Target: a chain of a LysR family transcriptional regulator from Marinomonas hwangdonensis, possibly one domain of the full protein: MNLDRFDFNQLYVFYVLYEERSLKHAAERMNLSQSAISHKLSGLRKTFNDPLFERKNRQMQPTLFSEKLVIEIEPIIKQLFSFYKKINDFRTIKSA
Starting binder, a minibinder of 89 residues: SKEMEEATEDVQDELSDIDVLVVKSQNDPNISKKDKKKLKKKGEAAKKKFLKEELKLASPKKNRKLTKKIKKAGKKLEKLAKKAAKANQ

Computed backbone of the complex, before any changes:
């Protein structure tokens, strides 16, 4: 497994969970099973030693740590998507 | 189906609650290192057991019964963590 790619997938799962606040909706958005999303969240919890999300009043709520983490991750996610878009443009560019 | 997706979500939510209990116990300064290790082992074993049961299930009714079992296991784990924290104070 590519370690760099593994780390990005986990960060993106965290970001999607932060936006969706739901295992079901995150699974739908990423085209993964709910079990797969839950497994990835379990790994993230071990990595950061924090629950990241807890149920409060039957809703998935981010922890204080997650609120701080998303501030750091969001610009990284946005830069990676911008770079991916540029890579796709390279694919379509053929210099004569 | 929608019913299966909702029942699956409930199972995964209860498994997530066990994760939260384990992580909180690891961060509790009132729980000894020995008891932290035991609680982590018990939580991981419970999750592994219930994930295997969930993979075998094919109906919302069975998933709802599994959800109740996971919730009971979580409550037992929470009581053990509180008892371990109190004993170390």

LysR family regulators typically bind DNA through a winged helix-turn-helix domain near the start of the chain. Every structure below is a computed model, and the effect of each edit is read from how favorably a structure prediction model scores the interface; nothing here has been measured.

The starting binder lies against the target almost entirely through its first helix. Near the beginning of that helix, binder Glu5 and Glu9 make backbone hydrogen bonds to target Gln34, and Thr8 and Gln12 pack nearby, with Gln12 also hydrogen-bonding to target Ser38. In the middle, Glu14 and Asp17 form salt bridges with target Arg55, while Asp13 packs against the same arginine. Further along, Asp19 pairs with target Arg45 and hydrogen-bonds to target Ser42. At the far end, Val20 and Val23 pack around target Pro51, Lys24 pairs with target Glu54, and Asn27 hydrogen-bonds to target Asn49. The second helix adds only a hydrogen bond from Lys47 to target Ser42.

The pattern to notice is charge: an acidic helix faces a target surface rich in Lys and Arg. Each variant below changes the best design so far, called the reference.

## Variant 1: D13Y

The edit D13Y, in the middle of binder helix 1, gives a far better predicted binder and becomes the reference. Asp13 only packs against target Arg55. Tyr13 reaches much more: it packs on target Leu23, Arg55, Arg58 and Met60, and its side chain hydrogen-bonds to the backbone of Leu23 and Arg58. Nearby, binder Glu9 and Asp10 gain salt bridges with Arg58, and Glu5 gains one with target Lys24. A likely reason is size: a large aromatic ring can cover nonpolar surface that a short acid cannot.

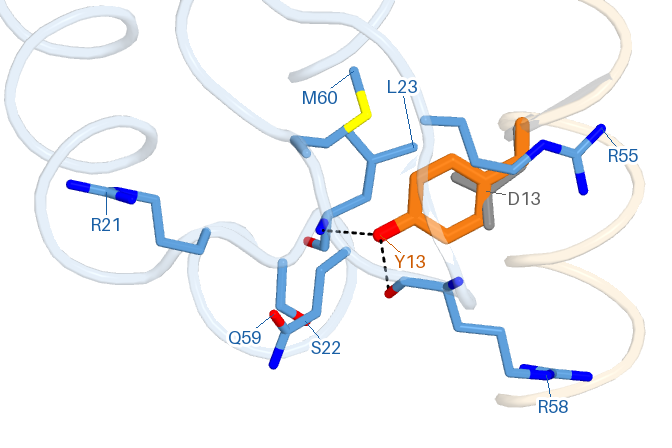
D13Y beside target Leu23, Arg55, Arg58 and Met60, with the old side chain gray, the new one orange and the target's residues blue. These views use one predicted model apiece and draw its polar contacts as dashes; the description keeps to bonds found in a majority of the models.

## Variant 2: A46Y

The edit A46Y, in binder helix 2, leaves the predicted affinity about where it was, so the reference stays. Neither the small Ala46 nor the bulky Tyr46 has a steady contact with the target. A side chain that does not touch the partner has little direct way to change the interface, which probably accounts for the flat result.

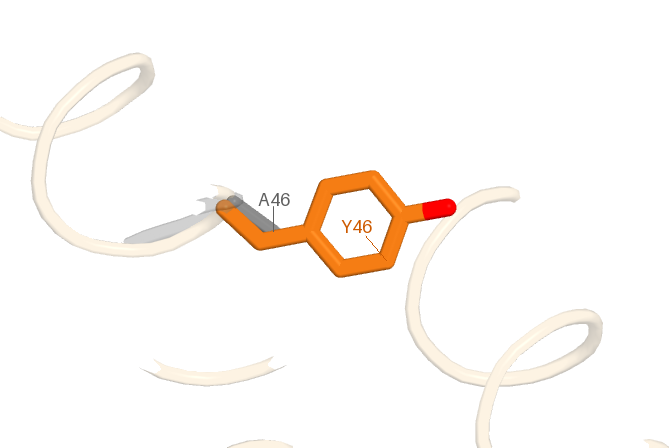
A46Y in binder helix 2, with no target residue close enough to be drawn.

## Variant 3: V23F

V23F, toward the end of binder helix 1, scores far below the reference and is not kept. Val23 packs on target Asp50 and Pro51. Phe23 still packs there and adds Asn49, yet its neighbors suffer: binder Asn27 loses both of its hydrogen bonds to Asn49, and Lys24 no longer packs on Pro51. The larger ring may simply be too big for this spot, costing more around it than it brings.

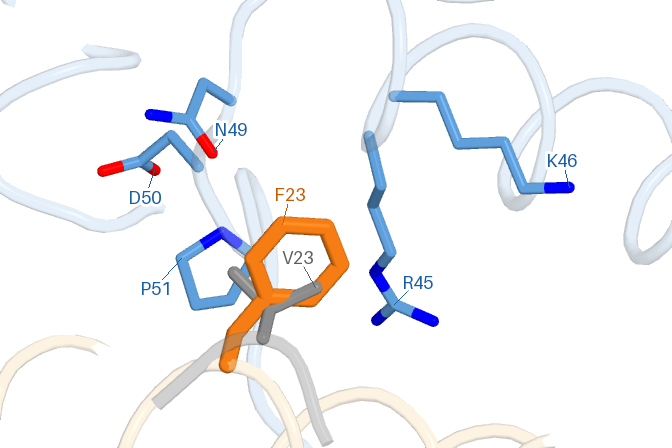
V23F beside target Asn49, Asp50 and Pro51.

## Variant 4: E44D

E44D, in binder helix 2, makes no real difference to the score, and the reference is unchanged. Glu44 sits at the margin of the interface, only just within reach of target Lys46. Asp44 keeps the negative charge on a shorter side chain and has no steady contact. Since little was there to lose, a flat result is unsurprising.

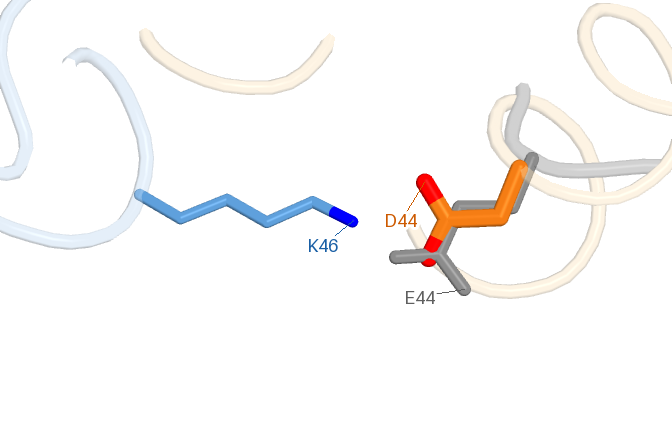
E44D near target Lys46.

## Variant 5: Q12F + Y13P + E54Y

Q12F and Y13P, side by side in binder helix 1, are combined with E54Y in helix 2. Together they are strongly disfavored by the calculation, and the reference stands. In the reference, Gln12 packs on target Gln34 and Ser35 and hydrogen-bonds to Ser38, Tyr13 makes its broad set of contacts, and Glu54 comes only marginally near Ser35. The variant has no reliable predicted pose, so its new contacts cannot be read. Proline fits poorly in the middle of a helix, which makes Y13P a suspect, but three edits arrive together and the result cannot be pinned on one.

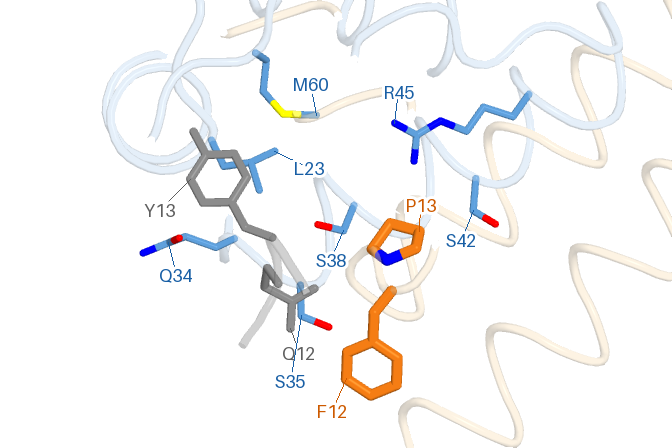
Q12F and Y13P laid onto the reference's pose, near target Leu23, Gln34, Ser35, Ser38 and Met60.

## Variant 6: E6Q + Q12F + Y13L

E6Q, Q12F and Y13L all fall on binder helix 1. The combination is a better predicted binder than the reference and replaces it. Where Glu6 had only a marginal contact with target Arg58, Gln6 packs on it. Phe12 gives up the hydrogen bond of Gln12 but packs on target Gln34, Ser35 and Ser38. Leu13 packs on Arg55 and Arg58, without the hydrogen bonds of Tyr13. The gain may reflect more nonpolar packing at position 12, though the three edits are not separated here.

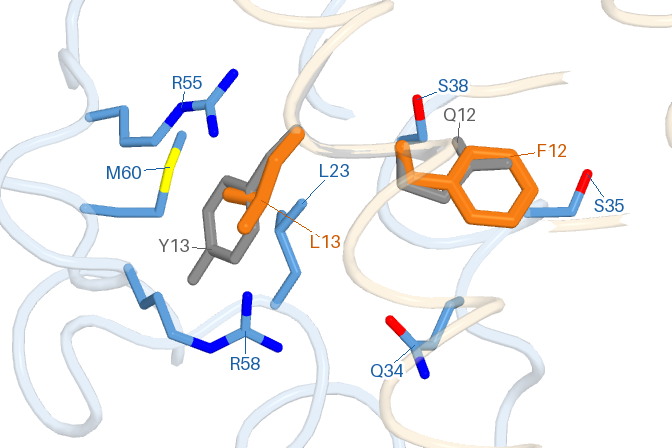
Q12F and Y13L beside target Leu23, Gln34, Ser35, Ser38, Arg55, Arg58 and Met60.

## Variant 7: E44D

E44D returns, now on the new reference, and the predicted affinity again stays about level; the edit is not carried forward. This time there is more to lose, because Glu44 forms a salt bridge with target Lys46. Asp44 makes only a marginal contact, and binder Lys40 now sits close to Lys46, like charge beside like. That such a change costs nothing noticeable suggests this salt bridge adds little to the score.

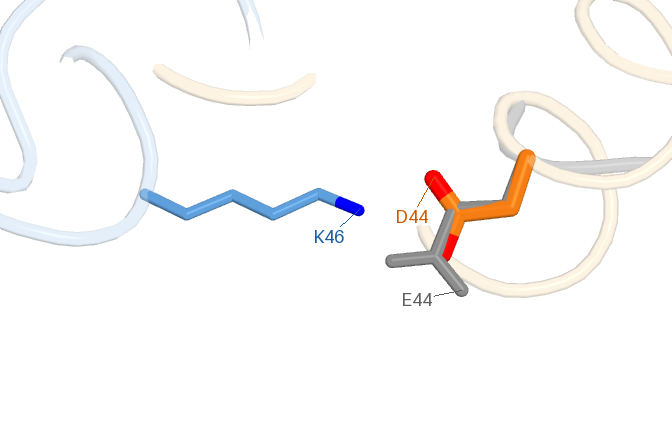
E44D on the updated reference, near target Lys46.

## Variant 8: L57N

The edit L57N lies in a binder loop, away from the target. It scores above the reference and takes its place. Neither Leu57 nor Asn57 has a steady contact with the target, so the contacts do not explain the improvement.

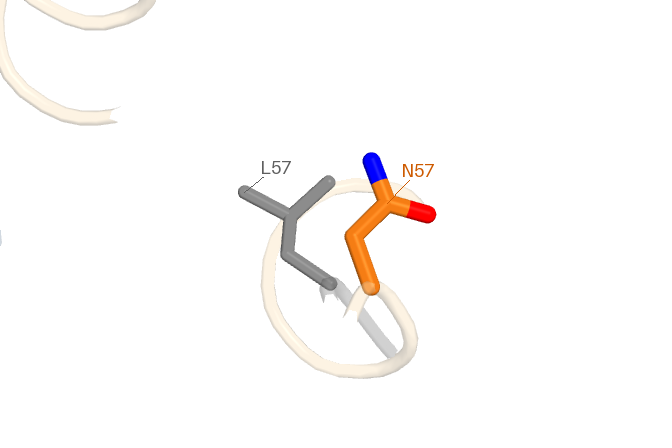
L57N in a binder loop, with no target residue close enough to be drawn.

## Variant 9: E44D

Tried once more on the latest reference, E44D is predicted to bind about as well as before, and the reference remains. Glu44's salt bridge with target Lys46 disappears, Asp44 has no steady contact, and binder Lys40 again comes close to Lys46. The same reading holds: this pairing at the edge appears to matter little.

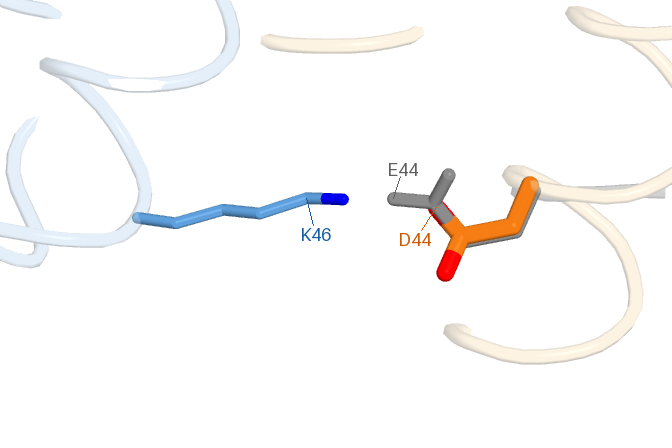
E44D on the latest reference, near target Lys46.

## Variant 10: V23Q

V23Q revisits the position near the end of binder helix 1 and is predicted to weaken binding greatly, so it is dropped. Val23 packs on target Asp50 and Pro51; with Gln23 there is no dependable pose from which to read contacts. Gln is both longer and more polar than Val. Alongside the V23F result, this hints that the site prefers a compact, nonpolar side chain.

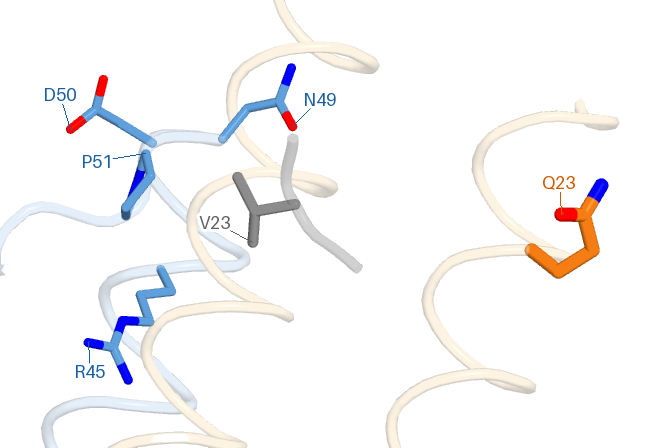
V23Q laid onto the reference's pose, near target Asn49, Asp50 and Pro51.

## Variant 11: D19Y

With D19Y, in binder helix 1, predicted affinity decreases sharply, and the reference holds. Asp19 does several jobs at once: it forms a salt bridge with target Arg45, packs against it, and hydrogen-bonds to target Ser42. The Tyr19 model settles into no trustworthy pose. The simplest inference is that Tyr cannot replace the negative charge that Asp offers to Arg45.

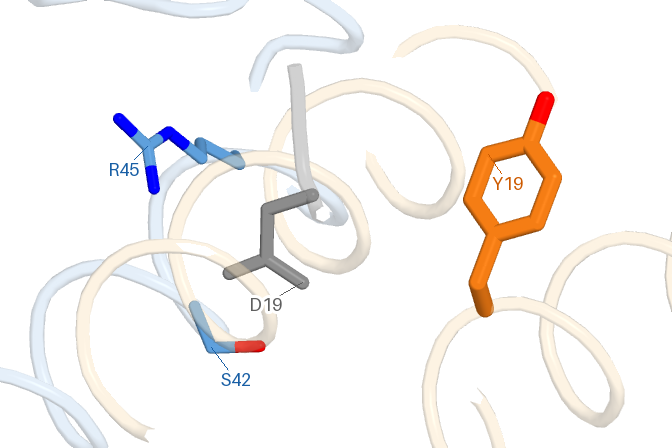
D19Y laid onto the reference's pose, near target Ser42 and Arg45.

## Variant 12: F12L

F12L, on binder helix 1, comes out level with the reference, which is retained. Leu12 packs on the same target residues as Phe12: Gln34, Ser35 and Ser38. Binder Glu9 loses its packing on target Lys24, with no visible penalty overall. Both side chains are sizeable and nonpolar, which probably matters more here than having an aromatic ring.

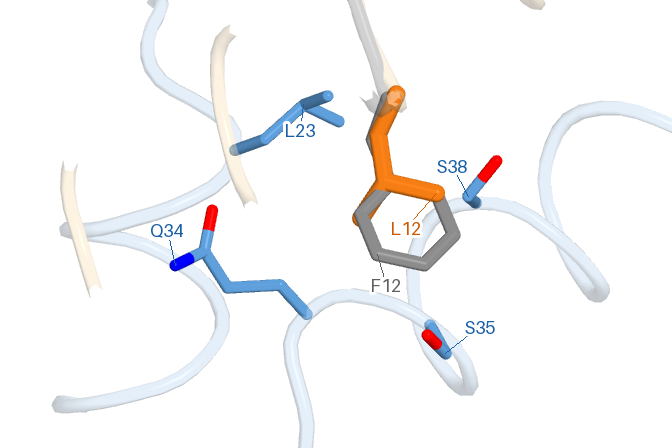
F12L beside target Gln34, Ser35 and Ser38.

## Variant 13: E9I

E9I, near the start of binder helix 1, is a poorer predicted binder and is set aside. Glu9 packs on target Lys24. Ile9 packs there too and adds target Gln34, but the backbone hydrogen bond from binder Glu5 to Gln34 is lost. Contact alone evidently does not decide the matter; losing a negative charge beside Lys24 is a plausible cost.

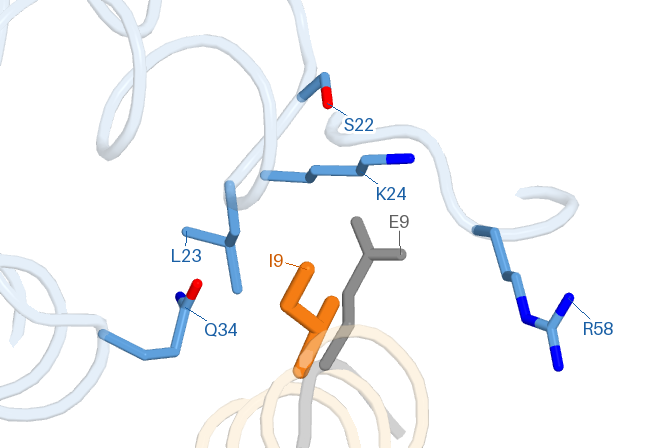
E9I beside target Lys24 and Gln34.

## Variant 14: F12Y

F12Y adds a hydroxyl group to the ring at position 12, and the calculation sees no meaningful difference; the reference continues. Tyr12 packs on target Gln34, Ser35 and Ser38, just as Phe12 does. The extra polar group gains no listed hydrogen bond, which fits the even result.

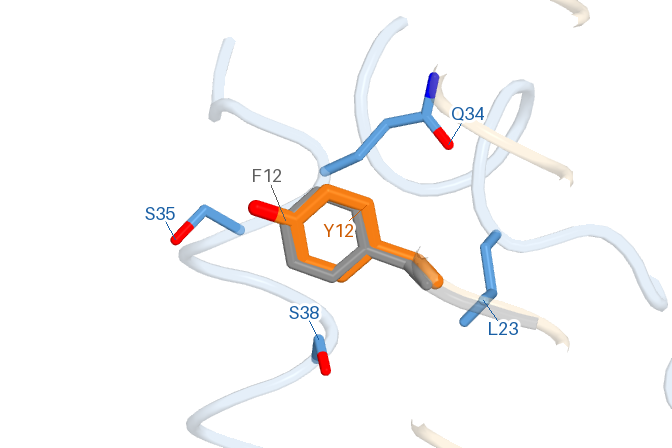
F12Y beside target Gln34, Ser35 and Ser38.

## Variant 15: E14Y

E14Y, in the middle of binder helix 1, is neither favored nor disfavored to any clear degree, so the reference stays in place. Glu14 forms a salt bridge with target Arg55; Tyr14 packs on that arginine instead. Binder Asp17 gains packing on Arg55, while Glu5 loses its backbone hydrogen bond to target Gln34 and Thr8 its packing there. Packing of the ring on Arg55 may make up for the lost charge pair.

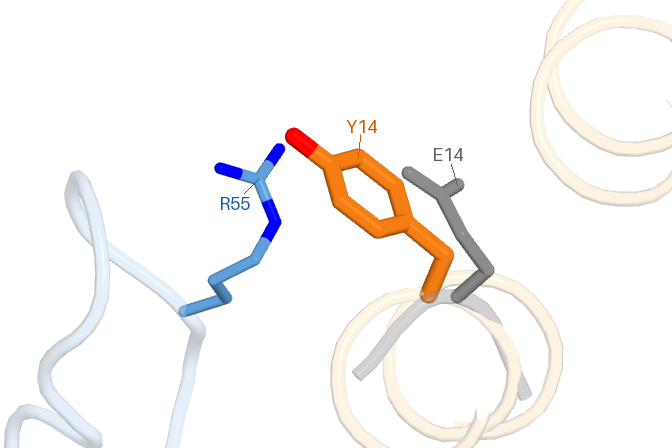
E14Y beside target Arg55.

## Variant 16: N27L

The edit N27L, at the far end of the helix 1 contacts, is predicted to weaken binding by a large margin and is rejected. Asn27's side chain hydrogen-bonds to target Asn49, both to its side chain and to its backbone. Leu27 has no steady contact, the whole pose shifts, and binder Thr8 loses its packing on target Gln34. Leu cannot form side-chain hydrogen bonds, so losing that polar anchor is the likely problem.

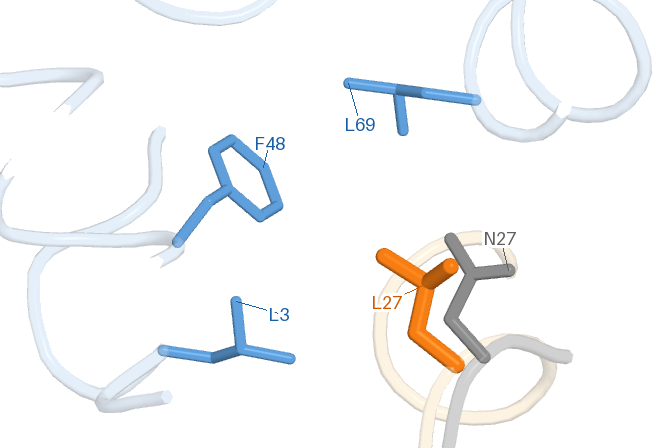
N27L with the old binder laid onto the new pose, near target Leu3, Phe48 and Leu69.

## Variant 17: Q6E

Q6E restores the original residue at position 6, and the score hardly moves; the reference keeps its Gln. Gln6 packs on target Arg58, whereas Glu6 makes only marginal contact with Lys24 and Arg58. This isolates the position: in the present design, the choice between Gln and Glu seems to matter little, so E6Q was probably not the main source of the gain when it arrived with Q12F and Y13L.

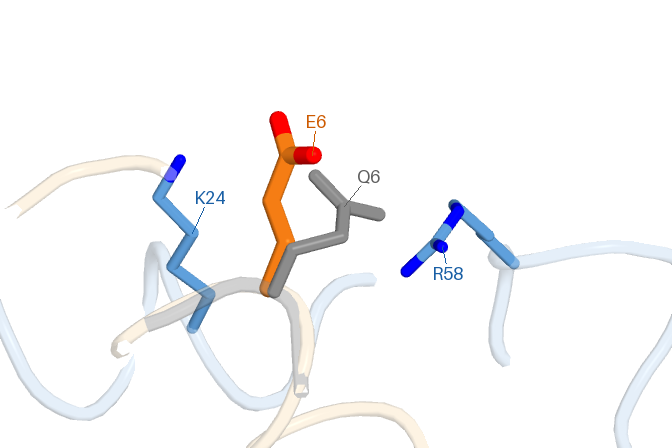
Q6E near target Lys24 and Arg58.

## Variant 18: E9K

E9K reverses the charge at position 9 and scores far below the reference, which is kept. Glu9 packs on target Lys24; Lys9 yields no pose firm enough to interpret. A positive side chain facing Lys24 should be repelled, a natural explanation that also agrees with the smaller loss for uncharged Ile.

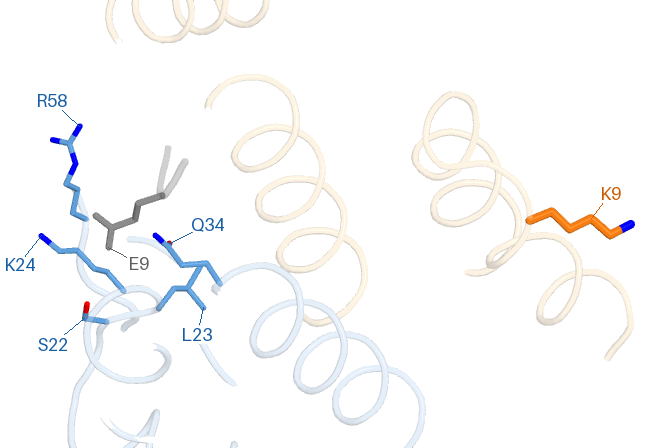
E9K laid onto the reference's pose, near target Lys24, Gln34 and Arg58.

## The best design and what the target wants

The best design overall is the reference set by L57N. It differs from the start by E6Q, Q12F, D13L and L57N, and is a far better predicted binder than the starting design.

Final binder: SKEMEQATEDVFLELSDIDVLVVKSQNDPNISKKDKKKLKKKGEAAKKKFLKEELKNASPKKNRKLTKKIKKAGKKLEKLAKKAAKANQ

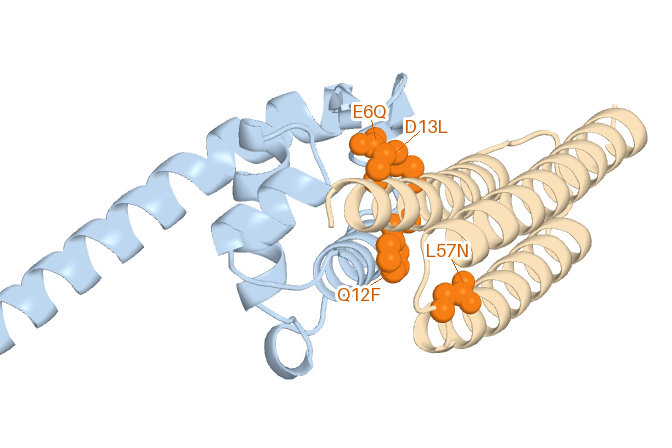
The whole final complex, target pale blue and binder pale orange, with the side chains that differ from the start as orange spheres.

The predictions favor a binder helix that is acidic where the target is basic, nonpolar at a few chosen points, and polar at its far end. Position 19 calls for Asp, facing target Arg45 and Ser42; Tyr fails there. Position 9 favors Glu beside target Lys24, with Ile worse and Lys far worse. Position 14 is more forgiving, since Glu and Tyr both suit target Arg55.

Position 13 rewards a side chain that covers the area around target Leu23, Arg55, Arg58 and Met60. Tyr clearly beats Asp on its own; Leu also serves, though it was tested only alongside other edits. Proline there is best avoided on general helix grounds, although its one trial is confounded. At position 12, Phe, Leu and Tyr perform alike against target Gln34, Ser35 and Ser38, but the step from Gln to Phe was never tested alone.

At the far end, position 23 favors compact, nonpolar Val against target Asp50 and Pro51, with both Phe and Gln much worse. Position 27 favors Asn, which can hydrogen-bond to target Asn49, over Leu.

Positions 6, 44 and 46 tolerate the changes tried and offer little leverage. L57N is a reminder that an edit away from the interface can also raise the score, for reasons the contacts do not reveal.